Biochemist: The target is a RICIN domain-containing protein from Actinoplanes.

Target sequence: MQSGKVLDATNCGTANGTTVQQWQSLGNTCQQWRFTSVGANKWTITNVNAGKVLDAVNCGLALGTAVNLWQSLGNTCQQWAVIPAGNGRYELVVENSGMVLDDQDCGTANGTPARLWMWLNNTCQLWSIAS

Starting minibinder: MSLDAEFEQLLRESGLFDPAEIELYLALFRQLSDSEKREVIAILRAGDLERFKRYAYRHINLQPFR

This is the structural model for those sequences.
């Protein structure tokens, strides 16, 4: 059962370094994303409100690397493979490290951070695409 | 033929996209309004692959699955 929560730019931030989290749906552009292909199942994922892309902080390779918004730089730390996992669910894999977008500790609360983690074959690393 | 079916047919007939890409494009396309769907189809029919790839699939929420 989906919680009704969505990936959210913290406090509707627009600056480089704005963190991303899960938050209850508010119907605003801070929780809306544009998917734009760069070819070969590589996608930039842009926050509609900020016009900035989903980014692996400092191109980090460590488990727990944060994900933020940053101006587009055209590098693999801002490119995502979107891999179907069945039943309308997707893994989001950042190209620089092969880590996945992870809902930290399977948290359900508003404010739970999104981060990069190793693939654990669990649903806390799967995302539905909706409007 | 529905707009969704037409789009799927165009993607498959193009031979340019692997199955995972097609699945994702279909999921994104379903979120569009009818006018947006017609716009994307027109771009693809025109063979303007660059413009097709740059099309912004807006208003997408990403929901953690539980």
């Amino acid at each position: 059962m989906q919680s009704g929560k969505v990936l959210d730019a913290t406090n509707c931030g627009t600056a480089n370094g704005t963190t991303v989290q899960q938050w209850q749906s508010l119907g605003n552009t801070c929780q809306q994303w544009r998917f734009t292909s760069v070819g070969a199942n590589k996608w930039t994922i842009t926050n509609v409100n900020a016009g900035k892309v989903l980014d692996a902080v400092n191109c980090g390779l460590a488990l727990g690397t944060a994900v933020n918004l940053w101006q587009s730089l055209g590098n693999t730390c801002q490119q995502w493979a979107v891999i179907p996992a069945g039943n309308g669910r997707y893994e989001l894999v950042v190209e620089n490290s092969g880590m996945v977008l992870d809902d930290q500790d399977c948290g359900t609360a508003n404010g739970t951070p999104a981060r990069l983690w190793m693939w654990l074959n669990n649903t806390c690393q799967l995302w539905s695409i909706a409007s | 033929m529905s707009l969704d079916a037409e789009f799927e047919q165009l993607l498959r007939e193009s031979g340019l996209f692997d199955p995972a890409e097609i699945e994702l494009y279909l999921a994104l396309f379903r979120q569009l309004s009818d006018s947006e769907k017609r716009e994307v189809i027109a771009i693809l029919r025109a063979g303007d692959l660059e413009r097709f790839k740059r099309y912004a699939y807006r208003h997408i929420n990403l929901q953690p699955f539980r």

Structural biologist: None of these binders has been made or tested; all structures and binding effects are predictions.

Biochemist: Binder P64, at the end of its strand, rests against target D103 and W127. Is P64→A bad news for binding?

Structural biologist: Yes, predicted binding suffers badly. The mutant has no reliable placement, so there are no new contacts to read. Proline restricts the backbone, and this design may depend on that stiffness or on the ring's packing.

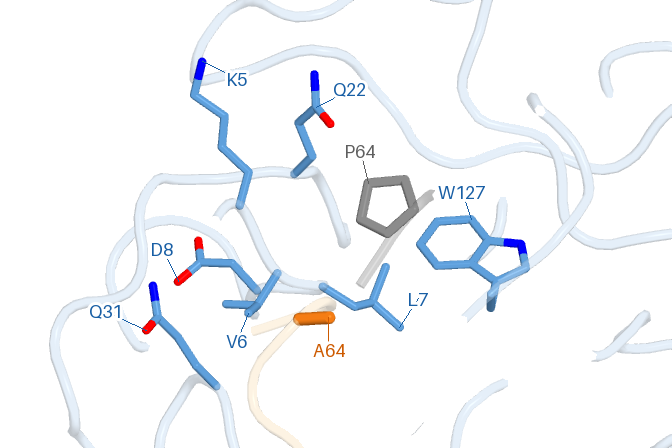
P64→A overlaid on the reference pose, with the old side chain gray, the new one orange and target residues, including K5 and W127, blue. In every panel, a dashed line is a polar contact in that particular model; only those that persist from model to model count as bonds in the text.

Biochemist: Next door, binder Q63 touches target Q2 and pairs backbones with target S128. Does Q63→N enhance binding?

Structural biologist: No, predicted binding is greatly diminished, and no convincing complex emerges. Asparagine keeps the amide but is one carbon shorter, so reach may matter. It is also less comfortable in strands.

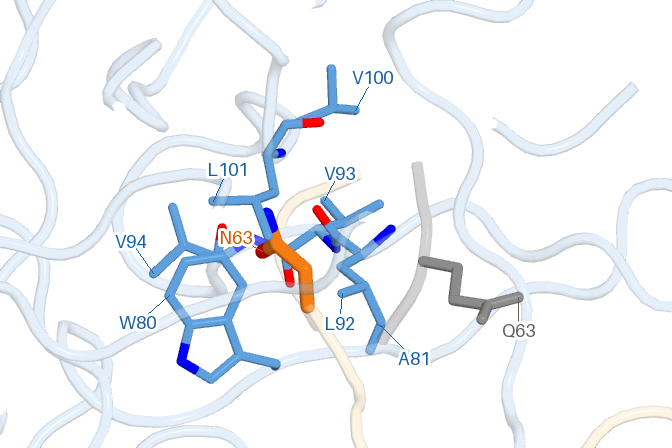
Q63→N overlaid on the reference pose, with target residues including W80, L92 and V100.

Biochemist: Binder N61, also in the strand, touches target V6, hydrogen-bonds to the backbone of target Q31 and pairs backbones with target A130. Does N61→L weaken or strengthen binding?

Structural biologist: It weakens predicted binding sharply, leaving the binder's position uncertain. Leucine's side chain cannot form hydrogen bonds, which suggests this site prefers a polar group.

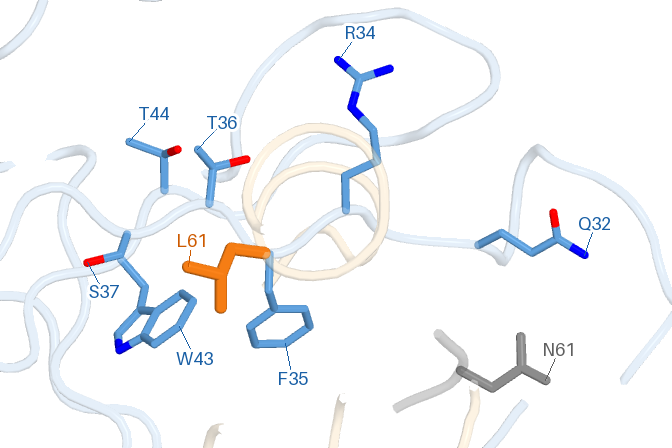
N61→L overlaid on the reference pose, with target residues including Q32, R34 and F35.

Biochemist: Back to binder P64, against target D103 and W127. Would you estimate that P64→K improves, impairs or maintains binding?

Structural biologist: It is expected to impair it severely. Lysine could in principle pair with that aspartate, but no dependable arrangement appears. A long, charged chain may fit poorly where a compact ring sits.

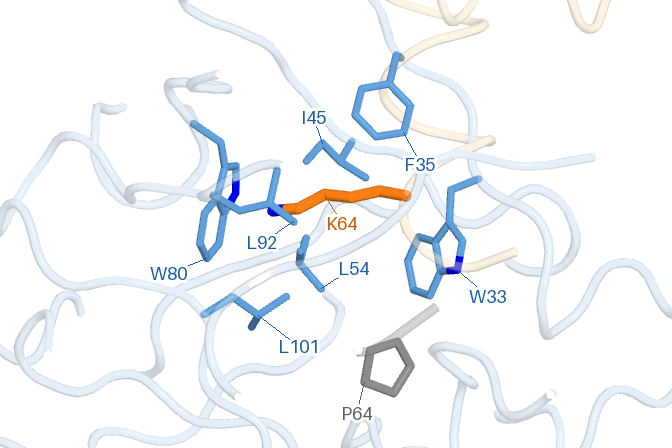
P64→K overlaid on the reference pose, with target residues including W33, F35 and L92.

Biochemist: L24, on the binder's second helix, lies against target W43, V82 and Y90. I only have budget for mutants that improve binding. Does L24→Y qualify?

Structural biologist: It doesn't; computed binding drops steeply, with no trustworthy pose. Tyrosine is probably too bulky for this hydrophobic patch.

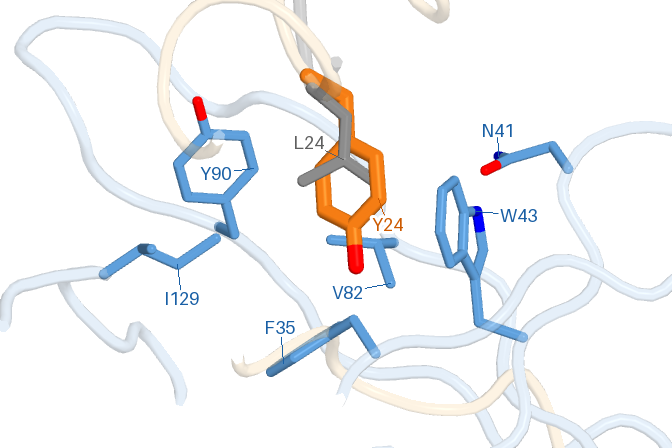
L24→Y overlaid on the reference pose, with target residues including W43, V82 and Y90.

Biochemist: In the strand, binder I60 pairs backbones with target W33 and nestles against target F35 and I129. Is I60→W bad news?

Structural biologist: Yes, modelled binding suffers heavily, and the binder cannot be placed with confidence. Branched isoleucine suits a strand, whereas a large indole may prevent the backbones from meeting.

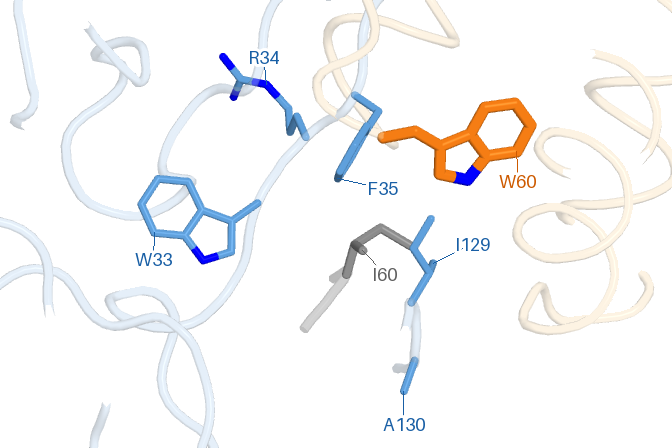
I60→W overlaid on the reference pose, with target residues including W33, F35 and I129.

Biochemist: Take binder L24 again, on target W43, V82 and Y90. Is binding enhanced by L24→V?

Structural biologist: Yes, predicted binding is greatly enhanced, and this mutant becomes the reference. Valine touches target W43, V82 and P84. A smaller hydrophobic group may let the helix sit more snugly, consistent with tyrosine's result. The gain comes despite lost backbone hydrogen bonds from binder K53 to target S37 and binder R66 to target M1.

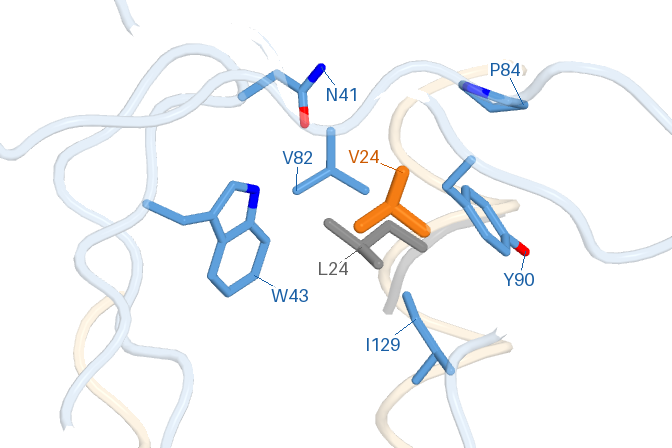
L24→V with target residues including W43, V82 and P84.

Biochemist: Binder R58, in the loop before the strand, leans on target R34. Does R58→F weaken or strengthen binding?

Structural biologist: It weakens it greatly in the prediction. Phenylalanine still meets target R34, binder A56 now touches that residue too, and binder R66 regains its backbone bond to target M1. These contacts don't explain the loss.

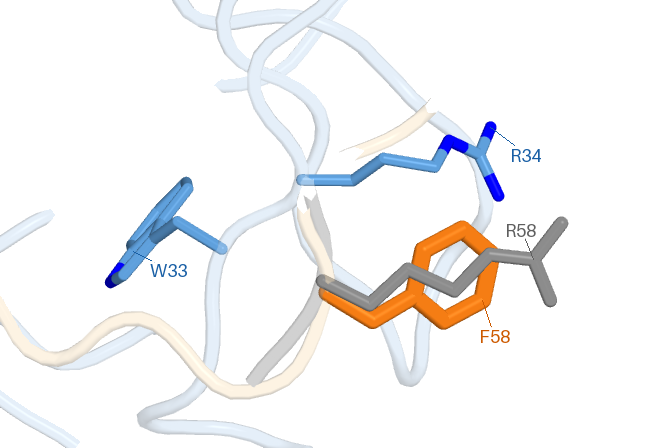
R58→F with target W33 and R34.

Biochemist: In this reference, binder N61 touches target V6 and S131 and keeps its hydrogen bonds to target Q31 and A130. What is your estimate for N61→L here?

Structural biologist: It again impairs predicted binding severely, with no credible complex. The improved helix apparently cannot make up for losing a polar side chain here.

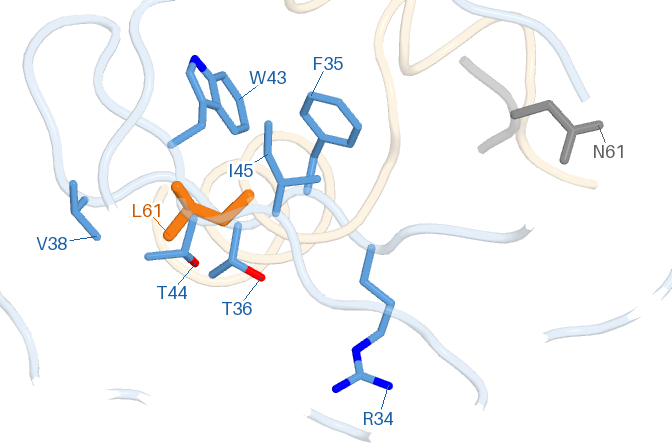
N61→L overlaid on the reference pose, with target residues including R34, F35 and W43.

Biochemist: Binder K53, in the fourth helix, only grazes target S37. Binder Y57, in the following loop, pairs backbones with target F35 and rests on target W43. Does K53→R together with Y57→R qualify for my budget?

Structural biologist: It doesn't; predicted binding goes far down. Binder R53 packs against target S37 and hydrogen-bonds to it, but binder R57 merely brushes target W33, R34 and F35. Losing tyrosine's packing and backbone bond may outweigh the gains, though neither change is isolated.

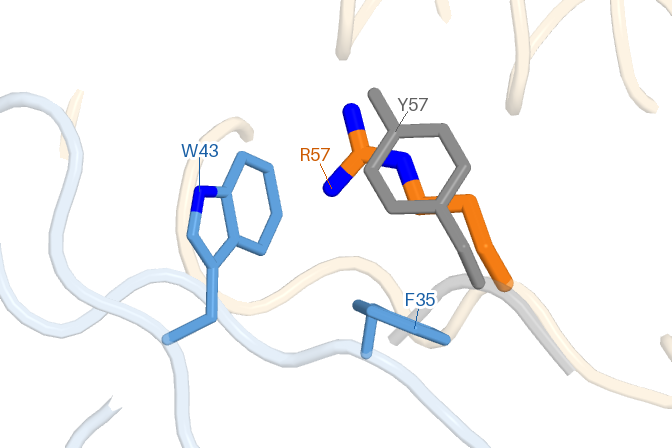
Y57→R with target F35 and W43.

Biochemist: Binder P64 contacts just target W127 in the reference. Is P64→R bad news?

Structural biologist: Yes, computed binding suffers greatly, and no clear binding mode emerges. As with lysine, a long, positive side chain seems ill suited beside that tryptophan.

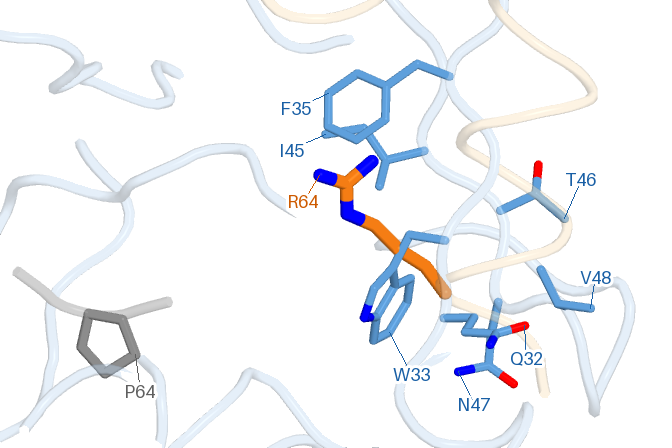
P64→R overlaid on the reference pose, with target residues including Q32, W33 and F35.

Biochemist: Just past the strand, binder F65 touches target R89, T123 and L126, pairing backbones with the last. Does F65→S enhance binding?

Structural biologist: Yes, predicted binding is enhanced, so F65→S joins L24→V in the reference. Serine keeps the backbone bond and the contacts with target R89 and L126, but loses target T123. The ring seems dispensable, and a small polar group may suit the neighbouring arginine better.

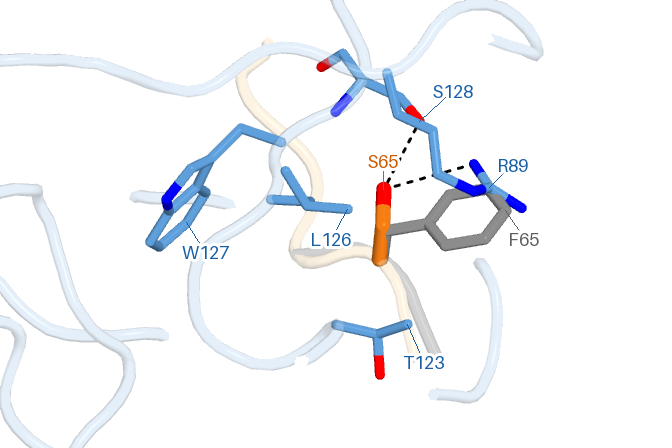
F65→S with target residues including R89, T123 and L126.

Biochemist: Binder N61 touches target V6 and bonds to target Q31 and A130, while binder P64 rests on target W127. Does combining N61→K and P64→A weaken or strengthen binding?

Structural biologist: It strengthens predicted binding, and both changes enter the reference. Binder K61 touches target V6 and S131, keeps the backbone bond to target A130, and trades target Q31 for a hydrogen bond to target S25. Binder A64 still touches target W127 and adds a backbone bond to target K5.

Lysine has the polar tip that leucine lacks, and alanine has the backbone NH that proline lacks, so either could help. P64→A alone fares very badly in the starting design, so its effect seems to depend on context, and neither change can take sole credit.

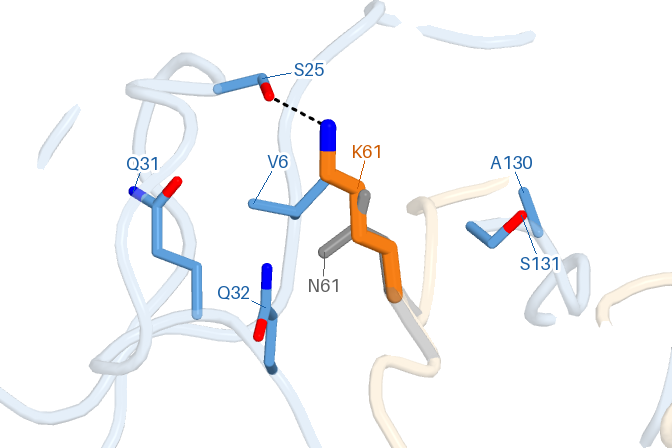
N61→K with target residues including V6, S25 and S131.

Biochemist: Binder Q63 now touches target A130 and still pairs backbones with target S128. Would Q63→K improve, impair or maintain binding?

Structural biologist: It is expected to maintain it, so the reference keeps glutamine. Lysine makes the same contacts. Given asparagine's result, length or strand preference probably matters more than the amide.

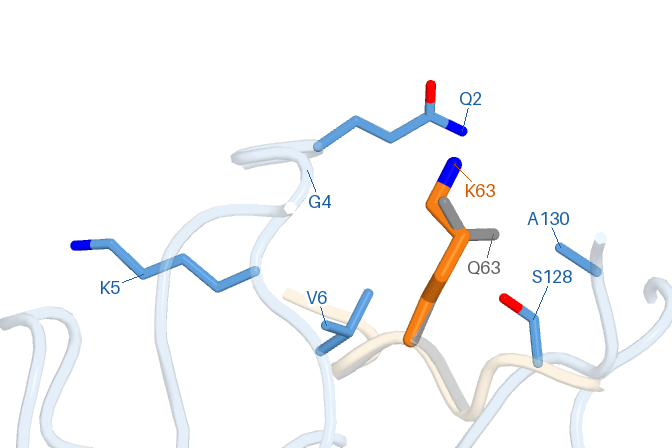
Q63→K with target residues including Q2, S128 and A130.

Biochemist: Binder Y25, on the second helix, lies against target W43. Does Y25→R earn a place in my budget?

Structural biologist: It doesn't; modelled binding falls sharply. The binder adopts a different pose, in which its R25 only skims target M118. Aromatic packing against the tryptophan may help hold the helix in place.

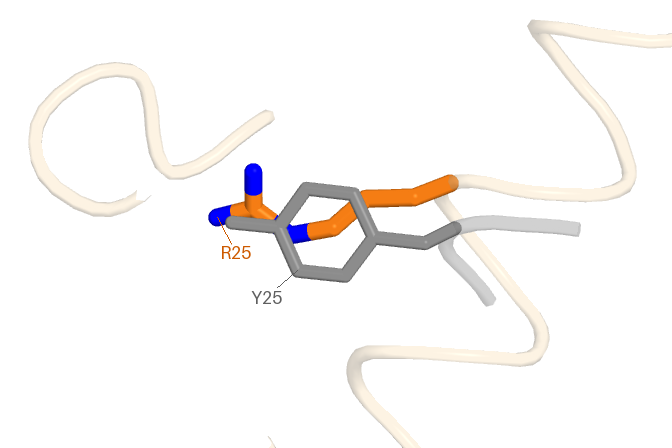
Y25→R with the reference binder overlaid on the mutant's pose and no target residue close enough to draw.

Biochemist: Just before the strand, binder H59 touches and hydrogen-bonds to target Q32. Is H59→D bad news?

Structural biologist: Yes, predicted binding suffers. Aspartate touches target Q32 and V48 and forms a salt bridge with target R34, but loses the hydrogen bond. Despite some gains elsewhere, binder V24 loses target P84, and binder A27 loses target Y90 and I129. The salt bridge may not repay those losses.

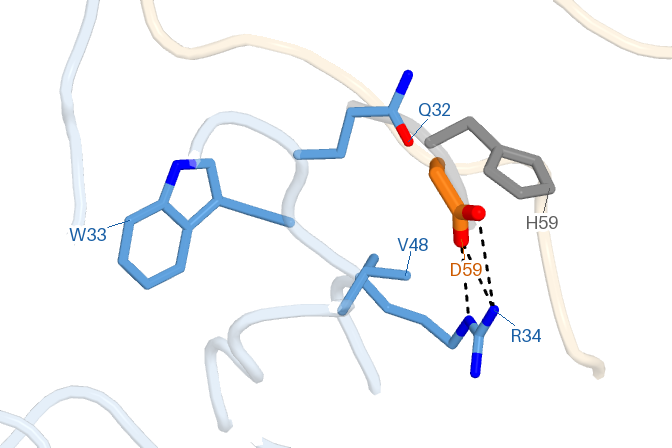
H59→D with target Q32, W33, R34 and V48.

Biochemist: Which design comes out best overall?

Structural biologist: The one carrying L24→V, N61→K, P64→A and F65→S. It is predicted to bind far better than the start, with a confidently modelled interface.

Final sequence: MSLDAEFEQLLRESGLFDPAEIEVYLALFRQLSDSEKREVIAILRAGDLERFKRYAYRHIKLQASR

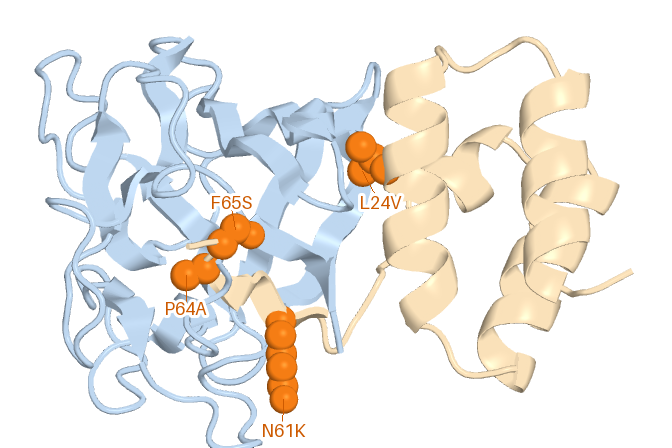
The whole final complex, with the target pale blue, the binder pale orange and side chains that differ from the start as orange spheres.

Biochemist: So what does this target want from a binder?

Structural biologist: The predictions favor an extended stretch that hydrogen-bonds to the target's backbone, beside a helix covering a hydrophobic patch. Binder positions 60 to 65 pair with target W33, A130, L7, S128, K5 and L126, respectively.

Along that stretch, they favor isoleucine at 60, a polar tip at 61, glutamine or lysine at 63, a compact residue at 64 and serine over phenylalanine at 65. Alanine at 64 is supported only alongside the other retained changes. On the binder's helix, they favor a small hydrophobic residue at 24 and tyrosine at 25, both against target W43. Binder L28 and L62 pack against target F35, though no mutant probes them. In the binder's loop, they favor keeping R58, H59 and probably Y57.

They disfavor large aromatics at binder positions 24 and 60, leucine at 61, asparagine at 63, and long, positive side chains at 25 and 64. An added salt bridge or hydrogen bond is no guarantee of better predicted binding, especially when existing packing is lost.